# Design review: a minibinder against a Spirosoma helix-turn-helix protein

The target was a sigma factor-like helix-turn-helix DNA-binding protein from an unclassified Spirosoma, possibly a single domain of it.

Target sequence: IRACFVHRNRRYQEYLILHELHQAELTDETVQFADLSKAVEEVMKKLPEKTCEVFKLSRFENQPVKSIARQLNLSEKAVEYHITKSLKVLQEQLRIYQN

Starting binder, 71 residues: MKRLIRLLKIVLRPIENTPLSPEEKATAGTLIEVLLRMIAEEIRAGADASGLSESDFEAIREGRRFLASLQ

Here is the predicted structure of the unmutated complex.
């Protein structure tokens, strides 16, 4: 009977319950993964168009610096600058959660 | 430094418990890289690590392993 009853996503419900309890303990002061994921989204909205384009190719399409440089007609040094700038902006966004 | 490690643990938890899409892996990897950089900056600035638990050090090691796996 128990084995048959599990087909309706029991594992998913257990995850939600544990996640909810953990969130309740942390909600007053704490940060969830979703908040940190939003930080990445917010950074992409703040970045200058070229920097955001480099960031996406680097982080979400896993392209190496040389490939990005060729694709966007930039020097490798300019690509590295854009990557570093994007990561620094994310670092600043994450400082909100340090206090 | 403890707060940064707490954030790192928050990112690492879904990796352990849930299959991640390529987009989610990229997001987690980006967050882990920046968090580890911030932790390293605090250590270089002289932050006291004597209060860190074994769980804290394991989180740092786990983050490094995850980044290495994203080759």
């Amino acid at each position: 009977i128990r084995a048959c009853f599990v087909h309706r996503n029991r594992r998913y419900q257990e995850y939600l319950i544990l996640h909810e309890l953990h969130q309740a303990e942390l909600t007053d002061e704490t940060v969830q993964f979703a908040d940190l994921s939003k930080a990445v989204e917010e950074v992409m909205k703040k970045l200058p168009e070229k920097t955001c384009e480099v960031f996406k190719l680097s982080r979400f399409e896993n392209q190496p610096v040389k490939s990005i440089a060729r694709q966007l007609n930039l020097s490798e040094k300019a690509v590295e600058y854009h990557i570093t700038k994007s990561l620094k902006v994310l670092q600043e966004q994450l400082r909100i959660y340090q206090n | 430094m403890k707060r940064l490690i707490r954030l790192l643990k928050i990112v690492l938890r879904p990796i352990e418990n849930t299959p991640l899409s390529p987009e989610e892996k990229a997001t987690a990897g980006t967050l882990i890289e920046v968090l580890l950089r911030m932790i390293a900056e605090e250590i270089r600035a002289g932050a006291d690590a004597s209060g860190l638990s074994e769980s804290d050090f394991e989180a740092i090691r786990e983050g490094r392993r995850f980044l290495a796996s994203l080759q």

The site was almost entirely helical. It combined hydrophobic target residues, including Phe33, Leu36, Val40, Phe55, Phe60, Leu87, Leu90 and Leu94, with polar ones such as Glu29, Glu41, Arg59 and Gln98. The binder met it with its first two helices. Binding was never measured, and every structure and outcome here came from a structure prediction model.

## Round 1: Glu23Arg

Glu23Arg increased predicted affinity over the starting design and became the running best. Both side chains, in binder helix 2, rested against target Phe60, but arginine also formed a salt bridge with target Glu41, and the pose shifted. The benefit could have come from the new pairing or from removing a negative charge near that glutamate.

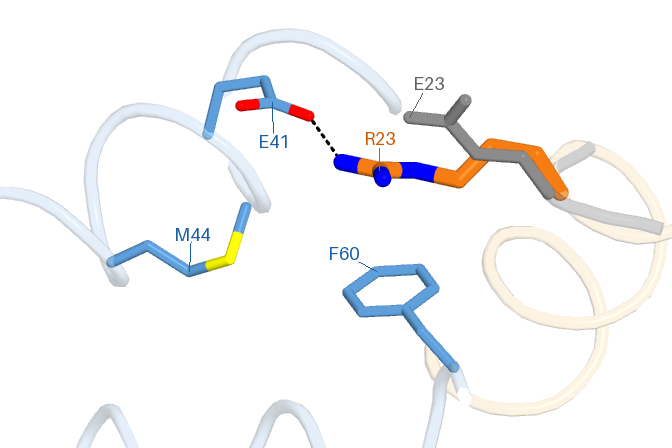
Glu23Arg beside target Glu41, Met44 and Phe60, with the old side chain gray, the new one orange and target residues blue. The close-ups each come from a single predicted structure, whose polar contacts are dashed; the text goes by what most predictions agree on, which may be fewer bonds.

## Round 2: Arg23Glu + Val34Ile + Glu42Lys

Arg23Glu + Val34Ile + Glu42Lys was predicted to destabilize the complex greatly and was dropped. The reversion removed the bridge to target Glu41, and binder Lys42 only grazed target Gln98, which glutamate had hydrogen-bonded. Binder Ile34 kept valine's contacts with target Leu87, Leu90, Gln91 and Leu94, although the binder moved. The lost polar interactions plausibly mattered, but the extra bulk may also have contributed.

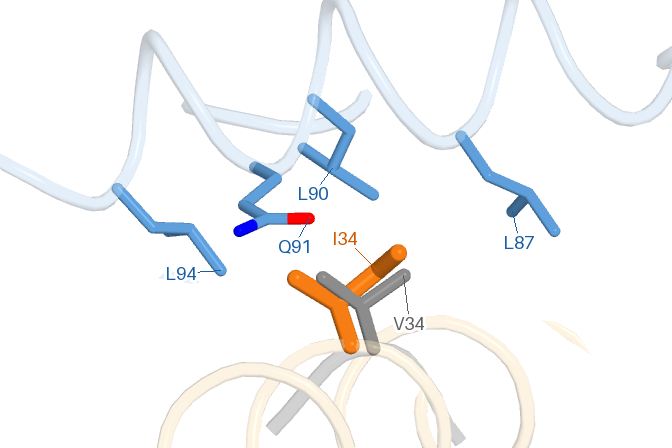
Val34Ile among target Leu87, Leu90, Gln91 and Leu94.

## Round 3: Arg3Asn + Arg6Gln + Val34Lys

With Arg3Asn + Arg6Gln + Val34Lys, the design was far less likely to bind, by the model, and was set aside. It could not be placed reliably, so its contacts were unknown. In binder helix 1, Arg3 had hydrogen-bonded to the backbone of target Gln98 and Asn99, while Arg6 had no consistent partner. Losing those bonds or putting a charged lysine among the target's leucines could each have been costly.

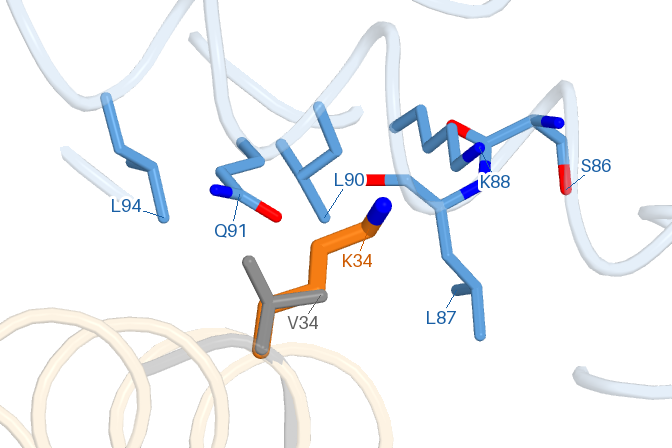
Val34Lys, overlaid on the earlier design's pose, near target Leu87, Leu90, Gln91 and Leu94.

## Round 4: Pro14Ile + Thr30Val + Arg37Ile

Pro14Ile + Thr30Val + Arg37Ile was superior by the score and became the running best. Binder Thr30 had touched only target Phe55, whereas valine also reached Val40, Arg59 and Phe60. Exchanging a hydroxyl for a methyl probably suited this largely nonpolar patch, though no variant isolated it. Binder Ile14 kept proline's contact with target Phe33, and position 37 stayed marginal. As the pose shifted, binder Arg13 gained a salt bridge to target Glu29, and binder Ile10 moved onto that glutamate, leaving target Val31, Phe33 and Leu36.

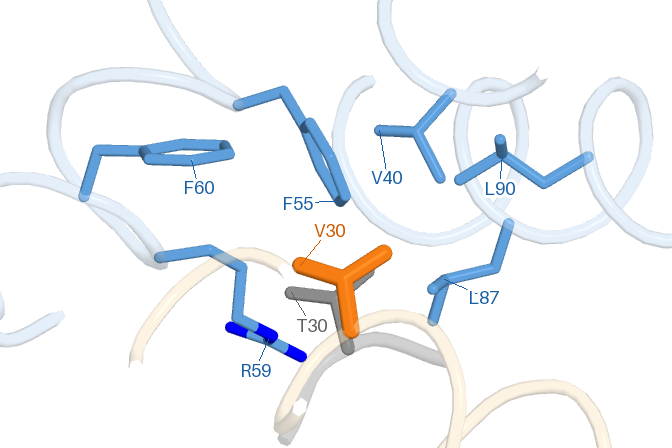
Thr30Val with target Val40, Phe55, Arg59 and Phe60.

## Round 5: Val11Thr + Thr18Glu + Leu31Ile

Val11Thr + Thr18Glu + Leu31Ile left predicted affinity about level, so the running best stood. Binder Thr11 lay against target Phe33 as valine had, and Glu18, in a binder loop, brushed target Thr30. Binder Ile31 retained target Phe33, Leu36 and Val40 but lost Leu94. Similar side-chain sizes at 11 and 31 apparently preserved enough packing.

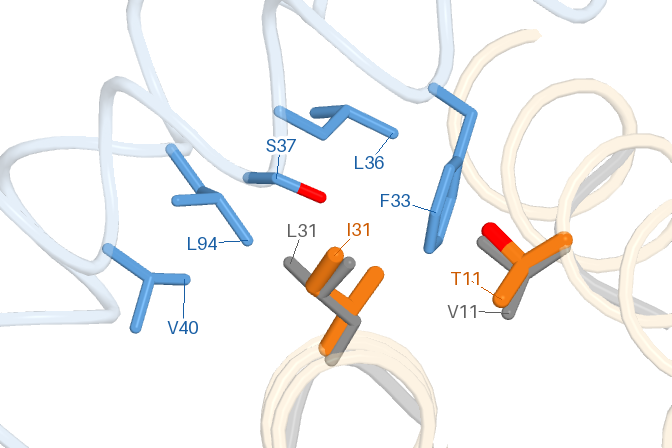
Leu31Ile and Val11Thr near target Phe33, Leu36, Val40 and Leu94.

## Round 6: Leu31Ile

Alone, Leu31Ile was predicted to be harmless but no improvement, and was not kept. Binder positions 31 and 35 both lost touch with target Leu94. Those contacts seemed dispensable while a hydrophobic side chain still covered target Phe33, Leu36 and Val40.

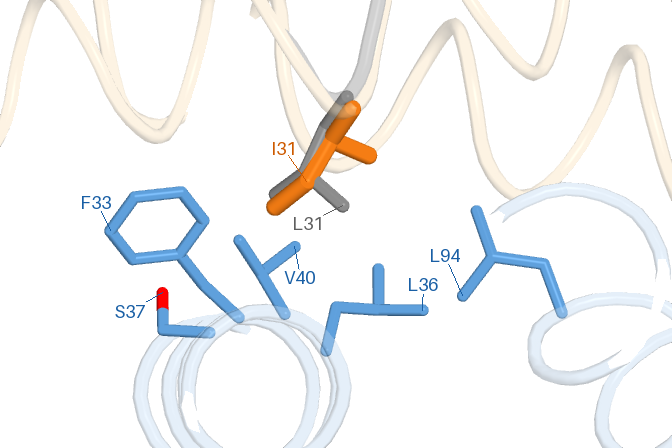
Leu31Ile with target Phe33, Leu36, Val40 and Leu94.

## Round 7: Thr18Glu

Thr18Glu by itself roughly tied with the running best, which stayed. Threonine had no regular partner and glutamate only skimmed target Thr30, suggesting that the added charge remained mostly in solvent.

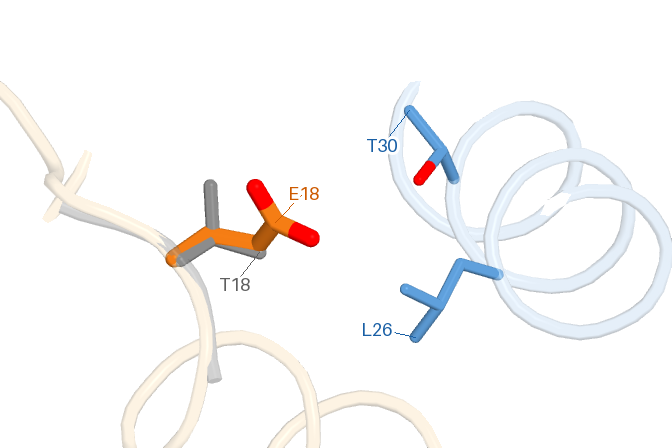
Thr18Glu near target Leu26 and Thr30.

## Round 8: Gly51Thr

Gly51Thr made no appreciable difference to predicted affinity and was not retained. Neither residue engaged the target from this binder loop. Elsewhere, binder Arg3 gained a hydrogen bond to the backbone of target Asn99, without evident benefit.

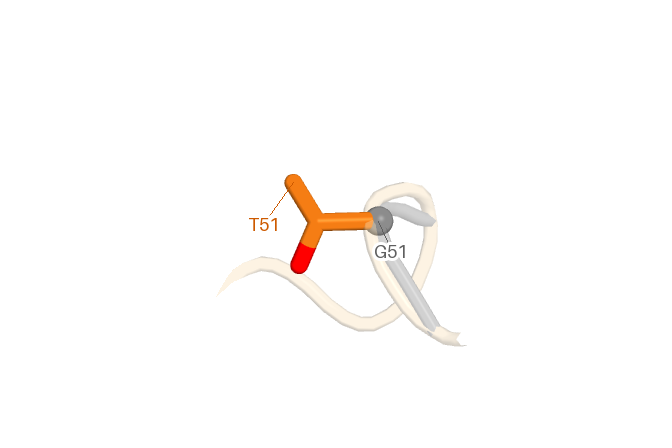
Gly51Thr, with no target residue close enough to draw.

## Round 9: Lys25Arg + Leu31Ile + Ala68Arg

Lys25Arg + Leu31Ile + Ala68Arg was predicted to be neutral, leaving the running best in place. Binder positions 25, in helix 2, and 68, in helix 3, made no lasting target contact before or after. Binder Ile31 again gave up target Leu94 and kept its other partners.

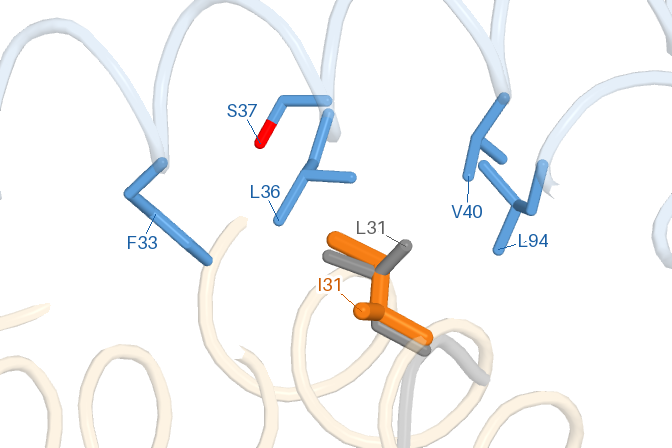
Leu31Ile beside target Phe33, Leu36, Val40 and Leu94.

## Round 10: Arg3Leu + Val30Phe + Leu31Val

Arg3Leu + Val30Phe + Leu31Val sharply decreased predicted affinity and was rejected. Binder Leu3 lost arginine's hydrogen bond to the backbone of target Tyr97. Binder Phe30 traded target Arg59 and Phe60 for Ser86, Leu87 and Leu90, while the shorter Val31 reached only target Leu36. The pose changed and the bridge to target Glu41 broke. Too much bulk at 30 beside too little at 31 may have unseated helix 2.

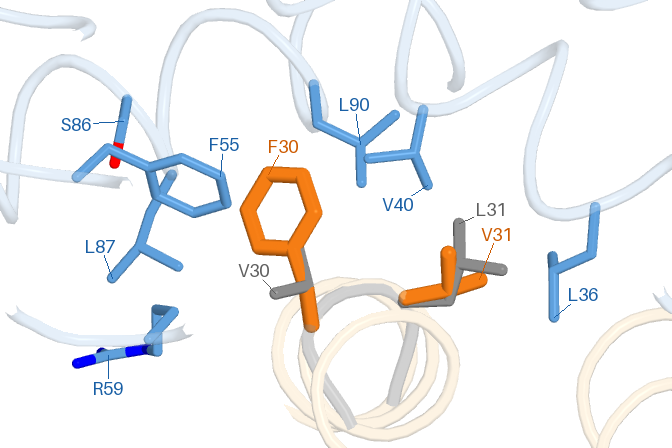
Val30Phe and Leu31Val amid target Leu36, Val40, Phe55, Leu87 and Leu90.

## Round 11: Ile10Lys + Arg13Ala + Leu31Gln

Ile10Lys + Arg13Ala + Leu31Gln was far inferior by the score and went no further. Binder Lys10 still touched target Glu29 but did not replace the salt bridge lost with Arg13. Binder Gln31 hydrogen-bonded to target Ser37 while losing Val40 and Leu94, and the bridge to target Glu41 also disappeared. The new hydrogen bond probably could not repay these losses and the burial of an amide.

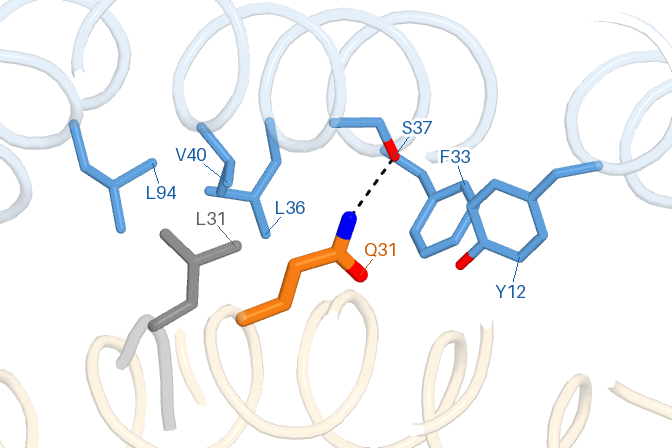
Leu31Gln with target Phe33, Leu36, Ser37, Val40 and Leu94.

## Round 12: Val30Met + Glu33Met + Glu42Asp

Val30Met + Glu33Met + Glu42Asp was predicted to be very harmful and was discarded. No dependable arrangement emerged, so only the old contacts offered clues. Binder Met33 could not reproduce glutamate's salt bridge with target Arg59, and binder Asp42 may have been too short to reach target Gln98. Methionine may also have crowded position 30.

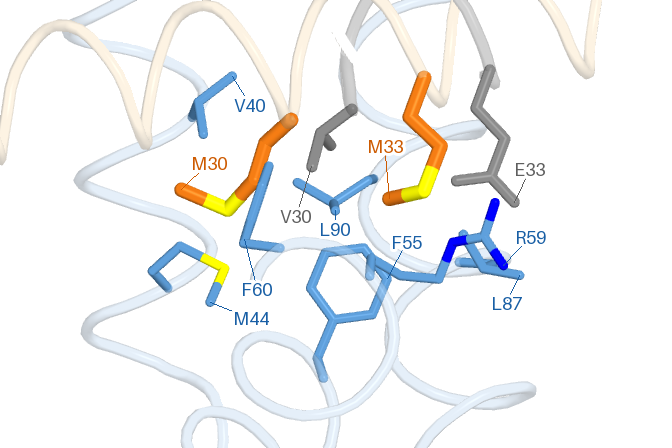
Val30Met and Glu33Met near target Val40, Phe55, Arg59, Phe60 and Leu87.

## Round 13: Arg23Thr + Leu31Ile + Ile43Glu

After Arg23Thr + Leu31Ile + Ile43Glu, the design was about as likely to bind, by the model, and the running best held. Binder Ile31 behaved as before, and position 43 stayed off the interface. Binder Thr23 kept target Phe60 but lost the bridge to Glu41. This suggested that round 1 owed more to removing glutamate than to adding arginine, although the accompanying mutations left some doubt.

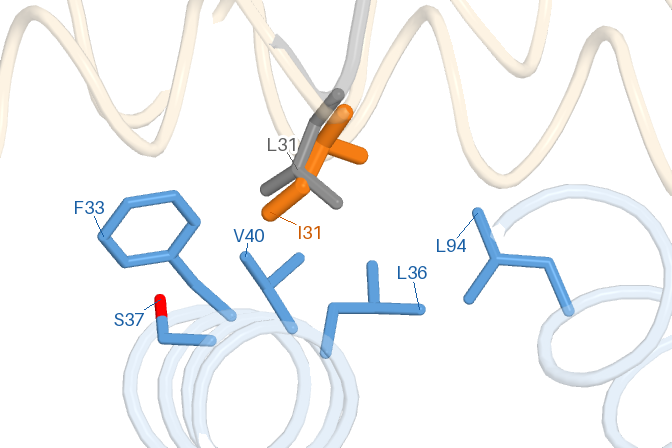
Leu31Ile near target Phe33, Leu36, Ser37, Val40 and Leu94.

## Round 14: Glu24Gln

Glu24Gln left predicted affinity essentially unchanged and was not adopted. Both side chains made only glancing contact with target Phe33, so the charge at this helix 2 position appeared unimportant.

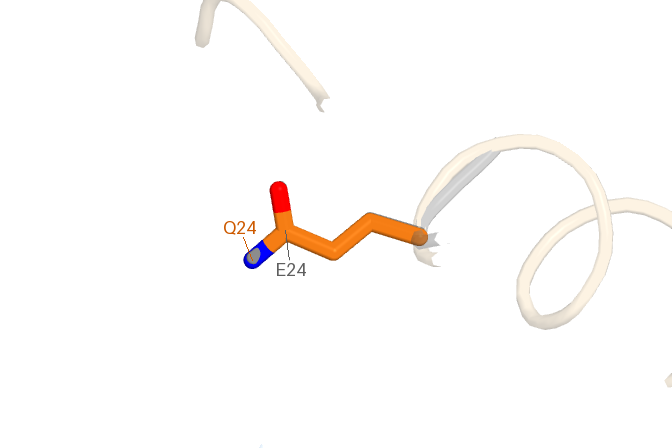
Glu24Gln, with no target residue within drawing range.

## Round 15: Ile10Val

Ile10Val was predicted neither to stabilize nor to destabilize the complex noticeably, and was not carried forward. The smaller helix 1 residue kept target Glu29 and added Gln32. Nonpolar contact with these polar neighbours presumably contributed little either way.

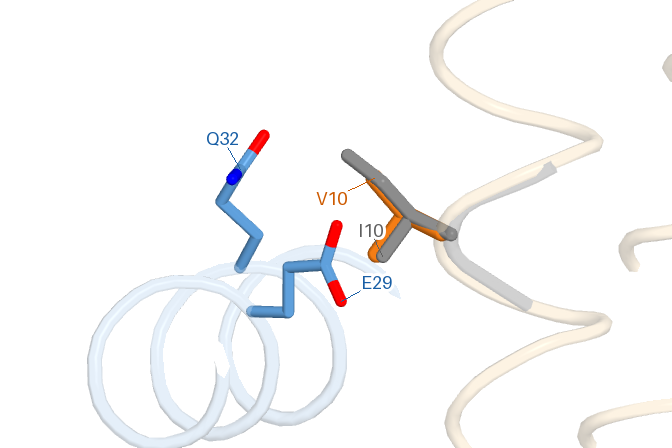
Ile10Val beside target Glu29 and Gln32.

## Round 16: Thr27Trp

Thr27Trp caused a large decrease in predicted affinity and was rejected. Threonine had fitted against target Ser37 and Val40, whereas tryptophan left Ser37 and extended to Glu41, Met44 and Phe60. Binder Arg23, Ala28 and Val30 lost their contacts with target Phe60, Phe33 and Val40, respectively. The bulky ring apparently made room at its neighbours' expense.

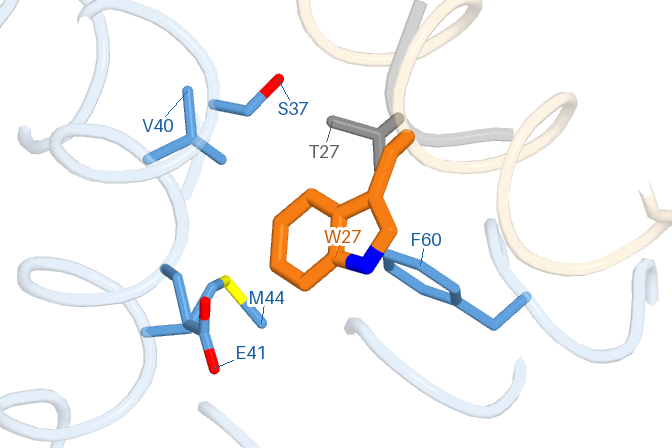
Thr27Trp among target Ser37, Val40, Glu41, Met44 and Phe60.

## The final design

The overall best came from round 4 and carried Pro14Ile + Glu23Arg + Thr30Val + Arg37Ile. It was far superior to the start by the score, with a confidently predicted interface.

Final sequence: MKRLIRLLKIVLRIIENTPLSPREKATAGVLIEVLLIMIAEEIRAGADASGLSESDFEAIREGRRFLASLQ

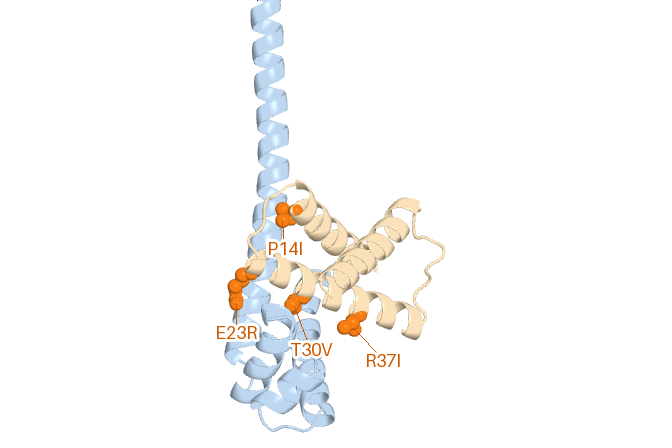
The whole final complex, with the target pale blue, the binder pale orange and side chains that differ from the start as orange spheres.

## What this target wants from a binder

The predictions favored a closely fitted, mostly hydrophobic face on binder helix 2. That meant a small residue at 27 against target Ser37 and Val40, valine at 30 against target Phe55 and Phe60, and leucine or isoleucine at 31 against target Phe33, Leu36 and Val40. Binder Val34 and Met38 covered the area around target Gln91 and Leu94, while Val11 and Ile14 met target Phe33 from helix 1.

Around this core, the favored design paired binder Arg13 with target Glu29, binder Glu33 with target Arg59, binder Glu42 with target Gln98, and binder Arg3 with the target backbone. Every variant that changed one of these fared far worse, though always alongside other mutations. Binder position 23 accepted arginine or threonine, with glutamate disfavored.

The clearest thing to avoid was tryptophan at binder position 27. Combined mutations also argued against large residues at 30, small or polar ones at 31, and lysine at 34. Changes at peripheral binder positions such as 18, 24 and 51 offered no predicted gain.